# Substitutions in a nanobody against a bacterial cytochrome c domain-containing protein

Target sequence: MRWLVVVWLMGWGLMQAQVAWADPQVPVMNPFSGDKRAIREGRSSYRNFCSNCHGGKADGRGERGQGANLRKFKKGFQKYVKIVKEGREVKGRIQNMPAWGKVLPEDEIFKIGAYLETLAKEGANWGEASRK

Starting nanobody (VHH): EVQLQASGGGLVQAGGSLRLSCAASGSTSNIFYMAWYRQSPGKERELVAKSDLGILDYADSVKGRFTISNDAAKNTVDLQMNSLKPEDTAVYYCNARYLSISGGRVDNLGVWGQGTQVTVSS

In silico complex, binder last:
């Protein structure tokens, strides 16, 4: 009996911070805001990729776990895109936000955002982030 | 800003038909939701029919009798009401939701039209 041992070498070296340029092609405002076709496509993509965690109403009541309540999202469009592309990993949590930028094209991420704007409650912010 | 004007109400005999019309004016290009609600005396306002991103839905009590339709050229949403019953007697309201996009802001706003009375006599 031969065991195939896949040795995954955990690097002991310094993780070099990659200089992640702010994506200069991500607009301050969602270019698909109010675009009815893009919003319908975004709804379909949301249901396929996001609703299990964030809920069918985007209220944080997903079947697999508890995602953020996206109806109250207030960090602005550019931050939305960054979070969706890069994900959020927190040690000891099962409910990580995956790095969707590796799977979804940018325009699909934008269309999901355009759909989420139609679900926003008072106090949400999908526009420019405040500089106050 | 969007404004709504509902019309087409009136008095009709049971089994008859009426067509309600909701005309939208103002910044109508960003409307993504239009609906008809109704309210009878002593009751809460209830959804009758809606167009949500082009997906149509109806209250169970009106399915097969009422039809919602959209005329983008006229910026109207109509409610065709057939086989009317006395229970359909109510004030009918149209409702729209739209995105207001300006000055670095995106706001999701709702608006109501004035009601139009529908009375179905037996």
């Amino acid at each position: 009996m031969r065991w195939l041992v896949v040795v995954w070498l955990m690097g002991w070296g310094l993780m070099q911070a990659q200089v992640a340029w702010a994506d200069p092609q991500v607009p301050v405002m969602n270019p698909f805001s109010g675009d009815k076709r893009a919003i319908r496509e975004g709804r379909s993509s949301y249901r396929n990729f996001c609703s299990n965690c964030h809920g069918g109403k985007a209220d944080g009541r997903g079947e697999r776990g508890q995602g953020a309540n996206l109806r109250k999202f207030k960090k602005g469009f550019q931050k939305y895109v960054k979070i969706v592309k890069e994900g959020r990993e927190v040690k000891g949590r099962i409910q990580n936000m995956p790095a969707w930028g590796k799977v979804l094209p940018e325009d699909e991420i934008f269309k999901i955002g355009a759909y989420l704007e139609t679900l926003a409650k008072e106090g949400a912010n999908w526009g420019e982030a405040s500089r106050k | 800003e969007v404004q709504l004007q509902a019309s087409g109400g009136g008095l009709v005999q049971a089994g008859g038909s009426l067509r309600l019309s909701c005309a939208a004016s103002g910044s109508t290009s960003n409307i993504f939701y239009m609906a008809w609600y109704r309210q009878s005396p002593g009751k809460e306002r209830e959804l009758v029919a809606k167009s949500d991103l082009g997906i149509l839905d109806y209250a169970d009590s009106v399915k097969g009798r009422f039809t919602i339709s959209n005329d983008a050229a006229k910026n109207t949403v109509d409610l065709q009401m057939n086989s009317l019953k006395p229970e359909d007697t109510a004030v009918y309201y149209c409702n729209a939701r739209y995105l207001s996009i300006s000055g670095g802001r995106v706001d999701n706003l709702g608006v109501w039209g004035q009601g139009t009375q529908v009375t179905v006599s037996s």

The site on this cytochrome c domain-containing protein combined helical residues, including K36, I39, R40, R43, Y115, E117 and T118, with loop residues such as M29, S33, G34 and E128. Numbering is sequential along each chain and follows no antibody scheme. All structures and outcomes were model predictions, so experiments might show something different.

In the starting binder's CDR1, the I31 backbone hydrogen-bonded to target K36, and F32 rested on target T118. In CDR2, D52 formed a salt bridge with target R43, and L53 nestled against target I39, R43 and Y115. In CDR3, L99 and V106 lay against target E117, and I101 against target S33. Binder G104 shared a backbone hydrogen bond with target E128, and binder N108 hydrogen-bonded to the backbone of target E117 and T118.

Each candidate was made from, and compared with, the best design so far, called the reference. All substitutions were in the binder.

## R105Y/V106L

There was reason to expect that R105Y/V106L made binding neither stronger nor weaker. In CDR3, R105 had only grazed target M29, whereas Y105 lay against target R131. L106 kept valine's contact with target E117. The new aromatic contact and the longer aliphatic side chain together brought no net gain, and the starting design remained the reference.

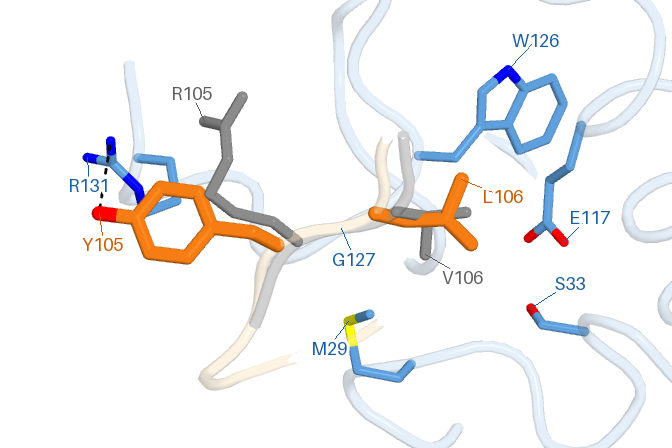
R105Y/V106L near target M29, E117 and R131, with old side chains in gray, new ones in orange and target residues in blue. Dashes in these pictures mark polar contacts in a single prediction; the description keeps to bonds found in a majority of the models.

## V106N

The V106N variant was predicted to bind far less avidly than the reference. Binder V106 had rested against target E117, and with asparagine the binder could not be placed reliably. Since leucine had been accommodated here, the position probably needed a nonpolar group against the glutamate's carbon stem. Valine stayed.

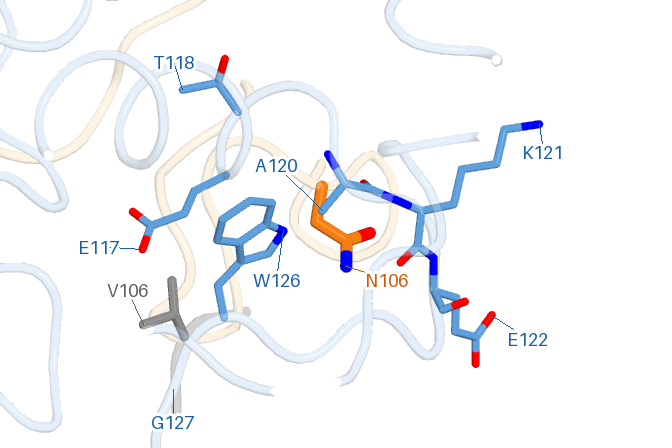
V106N laid onto the reference pose, near target E117, T118 and W126.

## G104K

Once G104K was made, the binder was expected to grip the target much more tightly than the reference did. Glycine at this CDR3 position had offered only a backbone hydrogen bond to target E128. Lysine kept that bond, laid its side chain along the glutamate and formed a salt bridge with it. The added surface contact and complementary charge plausibly explained the gain, and this candidate became the reference.

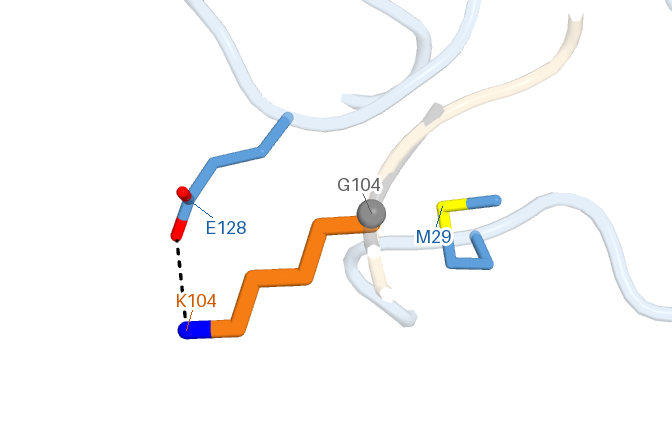
G104K beside target M29 and E128.

## N30T/I31V

The N30T/I31V variant's modelled grip on the target was tighter than before. In CDR1, N30 had scarcely reached target G34, while T30 settled against it. Glycine leaves its backbone exposed, which may suit a compact neighbor such as threonine.

Binder V31 only brushed target K36, without the backbone hydrogen bond that I31 had made, and a bond from the binder's L53 backbone to target R43 also disappeared. The closer fit at target G34 may have outweighed these losses, but neither substitution was tested alone. Both were carried forward with G104K as the new reference.

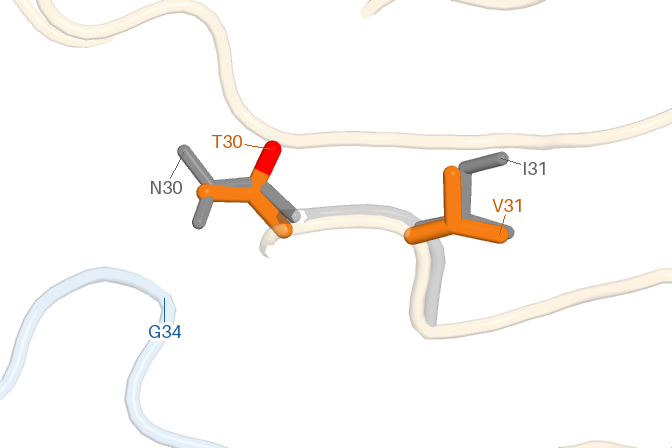
N30T/I31V beside target G34.

## V31N

With V31N, the predicted association with the target deteriorated sharply. Binder V31 had made only marginal contact with target K36, yet the asparagine variant had no dependable bound structure. So light a contact did not explain the loss, though valine may have helped shape CDR1. The reference was unchanged.

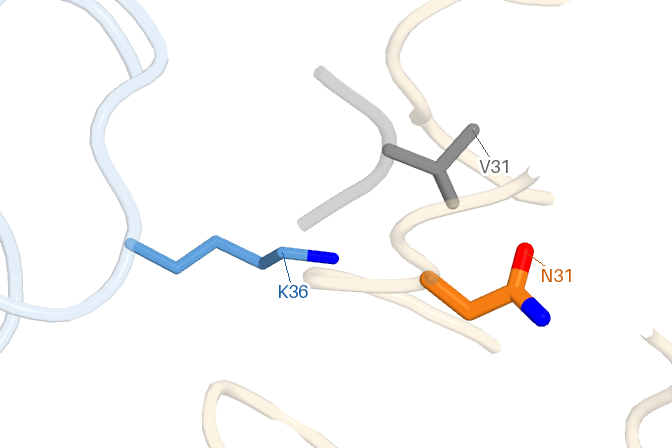
V31N superimposed on the reference pose, beside target K36.

## I101T

There was reason to expect that I101T made binding much weaker. I101 in CDR3 had leaned on target S33, and the threonine variant found no convincing position on the target. Threonine keeps isoleucine's branching but is smaller and more polar, so lost nonpolar bulk was one possible cause. Isoleucine was retained.

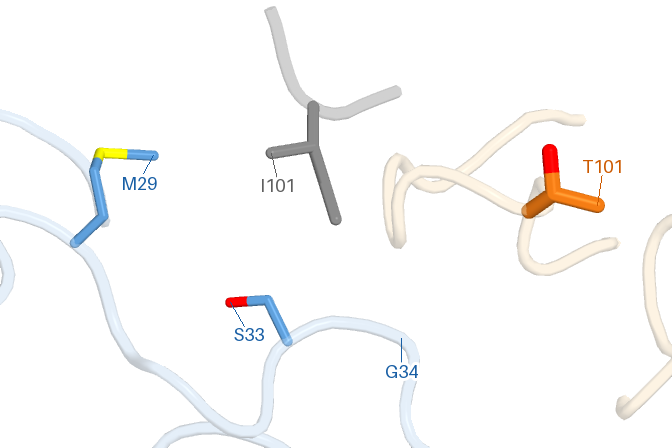
I101T laid onto the reference pose, near target M29, S33 and G34.

## F32L/N108Y

The F32L/N108Y variant was predicted to bind much less avidly than the reference. Binder F32 had covered target T118, and binder N108 had hydrogen-bonded to the backbone of target E117 and T118. The variant's placement was uncertain. Losing the aromatic ring, replacing a small amide with a bulky phenol, or both could have disrupted this patch. The pair was dropped.

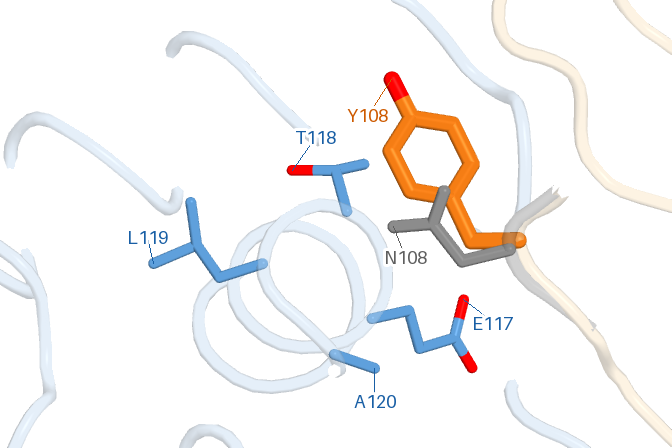
N108Y near target E117, T118, L119 and A120.

## L53D

Once L53D was made, the binder was expected to hold the target far more loosely than the reference did. L53 in CDR2 had fitted against target I39, R43 and Y115, and no reliable complex emerged with aspartate. Although target R40 and R43 offered positive charge nearby, a short carboxylate was probably a poor replacement for leucine's nonpolar surface. Leucine stayed.

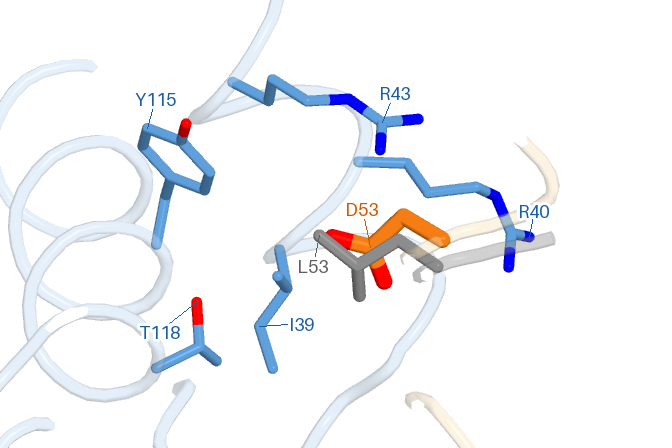
L53D overlaid on the reference pose, among target I39, R40, R43 and Y115.

## V31I/R105L

The V31I/R105L variant's computed grip was much looser than before. Binder V31 and R105 had only skimmed target K36 and M29, respectively, and the variant could not be positioned with confidence. Those contacts did not account for the result. Isoleucine at 31 and tyrosine at 105 had each been accommodated in earlier sequences, so the cause could have been leucine itself or the changed context. Neither substitution was kept.

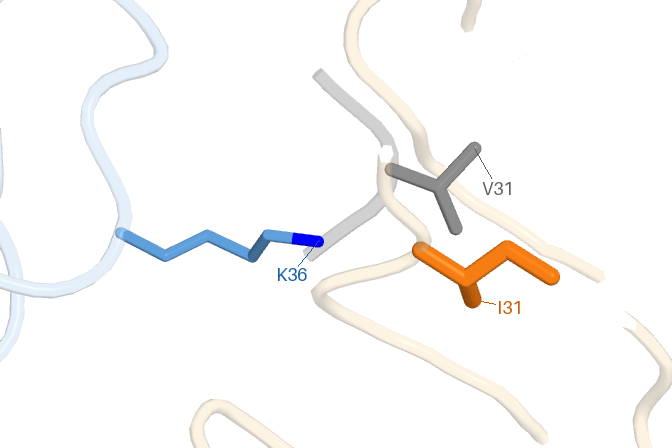
V31I laid onto the reference pose, beside target K36.

## V31D/N108V

With V31D/N108V, the modelled association deteriorated greatly, and no trustworthy bound arrangement remained. Valine's side chain could not reproduce the hydrogen bonding of binder N108 to the backbone of target E117 and T118. Aspartate at binder position 31, despite nearby target K36, may have shared asparagine's difficulty there. Either could have been responsible, and the reference stood.

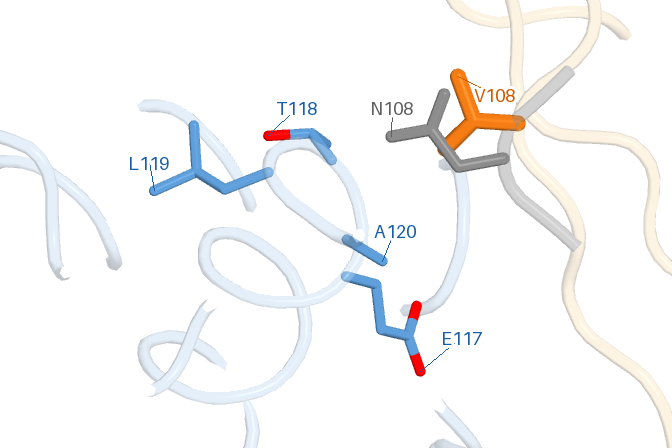
N108V near target E117, T118, L119 and A120.

## T30N/I101R

There was reason to expect that T30N/I101R weakened binding severely. Binder T30 and I101 had sat against neighboring target residues G34 and S33, and the variant's contacts could not be established. Asparagine had earlier made little contact from position 30, while arginine put a long, charged side chain where a nonpolar one had fitted. Their effects were not separated, and both were discarded.

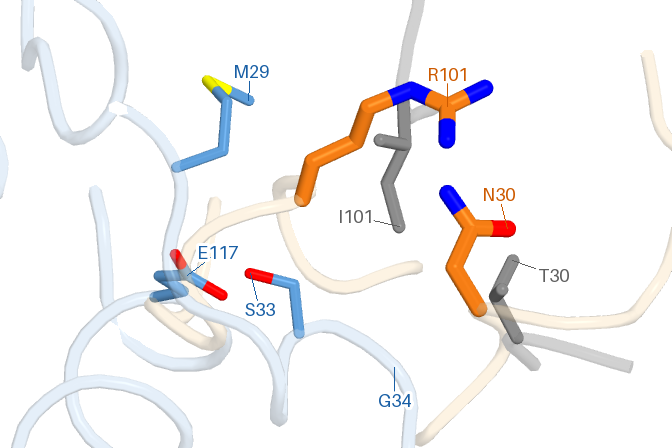
T30N/I101R superimposed on the reference pose, near target M29, S33, G34 and E117.

## T30L/K104L

The T30L/K104L variant was predicted to bind less avidly than the reference. Binder L30 still met target G34. Binder L104 kept the backbone hydrogen bond with target E128 and lay against both it and target M29, but the salt bridge was gone. Lost charge pairing or a poorer fit at position 30 could each have contributed. The pair was not adopted.

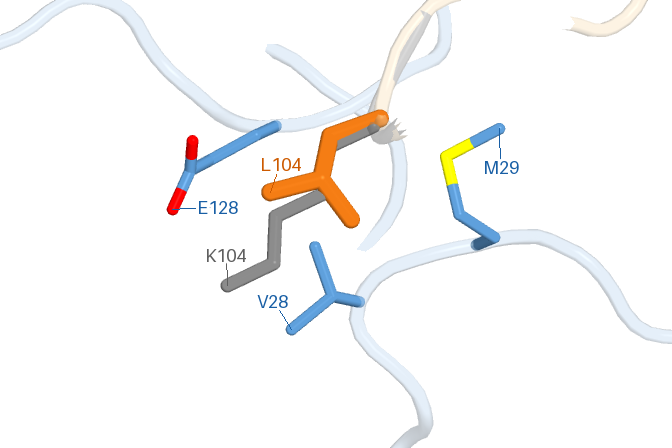
K104L beside target V28, M29 and E128.

## Y33E/I101L

Once Y33E/I101L was made, the binder was expected to grip far more loosely than the reference did, and its bound position was unresolved. Y33 in CDR1 had made no consistent target contact, but it may have supported the binder's own loops. Leucine at 101 kept isoleucine's size while changing the shape presented to target S33. Neither could be singled out, and neither was kept.

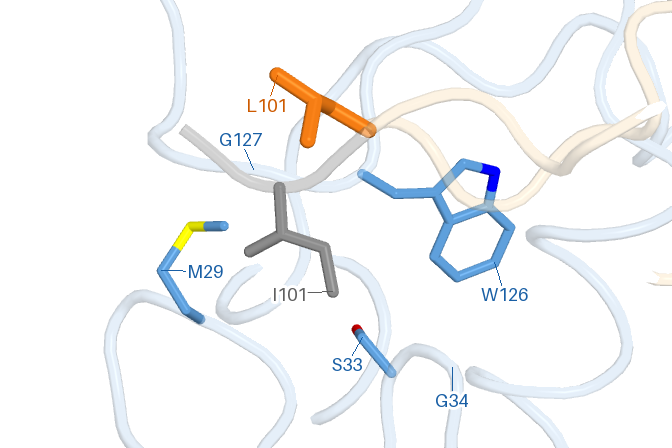
I101L laid onto the reference pose, near target M29, S33 and W126.

## F32Y/L53I

The F32Y/L53I variant's predicted grip was much looser than before. Binder F32 had contacted target T118, and binder L53 the patch of target I39, R43 and Y115, but the variant yielded no credible complex. The substitutions only added a hydroxyl and moved a branch, suggesting that at least one position demanded a precise fit. The reference was retained.

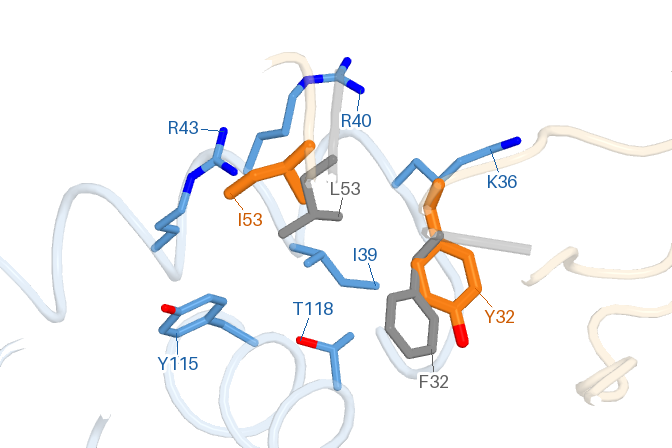
F32Y/L53I overlaid on the reference pose, near target I39, R43, Y115 and T118.

## T30L

With T30L, the computed association deteriorated. Leucine lay against target G34 as threonine had, so the contacts alone did not explain the decline. Threonine's smaller size or hydroxyl may have suited this spot better. Because T30L was unfavorable by itself, the earlier T30L/K104L loss could not be assigned to the missing salt bridge. Threonine stayed.

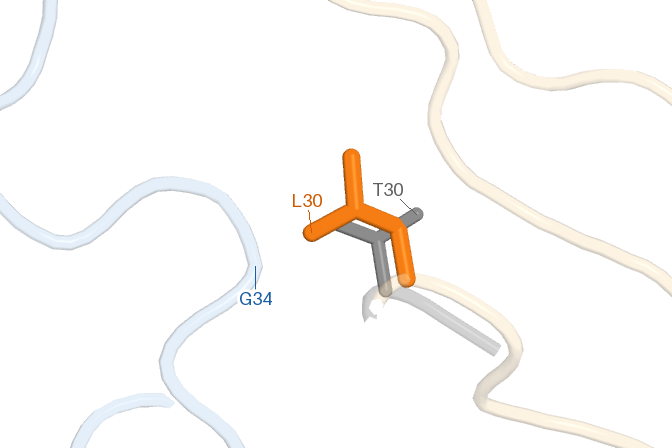
T30L beside target G34.

## R105H

There was reason to expect that R105H left binding about as strong as before. Histidine, like arginine, made only glancing contact with target M29, consistent with a peripheral role for this CDR3 side chain. The reference did not change.

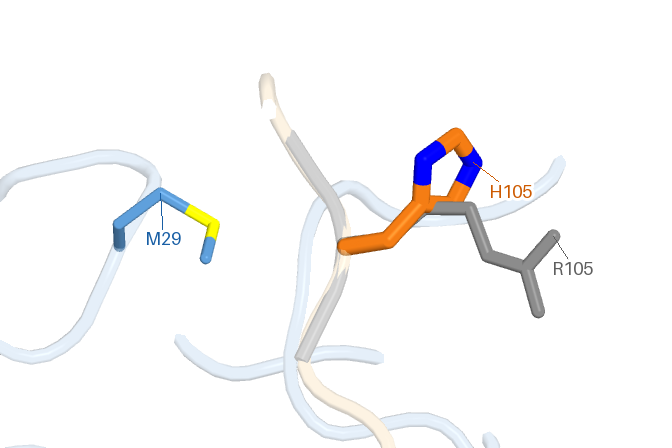
R105H beside target M29.

## The resulting design: N30T/I31V/G104K

The best design overall carried N30T/I31V/G104K. It was predicted to bind far better than the starting nanobody, and its interface was modelled with confidence.

Final sequence: EVQLQASGGGLVQAGGSLRLSCAASGSTSTVFYMAWYRQSPGKERELVAKSDLGILDYADSVKGRFTISNDAAKNTVDLQMNSLKPEDTAVYYCNARYLSISGKRVDNLGVWGQGTQVTVSS

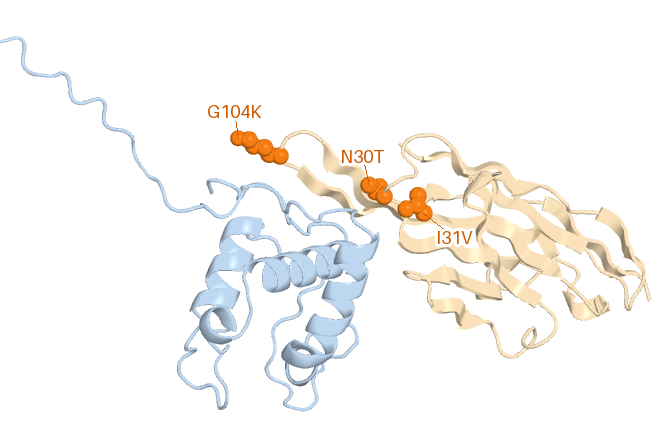
The final complex, with the target in pale blue, the binder in pale orange and the N30T/I31V/G104K side chains as orange spheres.

The predictions favored a lysine at binder position 104, pairing with target E128 through both backbone and charge, which gave the clearest single gain. They also favored compact T30 against target G34, together with V31. Nonpolar binder side chains carried much of the remaining interface: F32 on target T118, L53 on target I39, R43 and Y115, I55 on target R43, L99 on target E117 and T118, I101 on target S33, and V106 on target E117. Binder N108 supplied a small amide for the target backbone at E117 and T118.

The predictions argued against polar replacements at binder positions 31, 53, 101 and 106, and against leucine at 30. Substitutions at 32, 33 and 108 fared badly too, though only tested in pairs. Position 105 accepted histidine and, in a pair, tyrosine, but the pair containing leucine did poorly. Overall, the models favored adding complementary charge where existing contacts survived, while preserving the shapes of the nonpolar side chains already in place.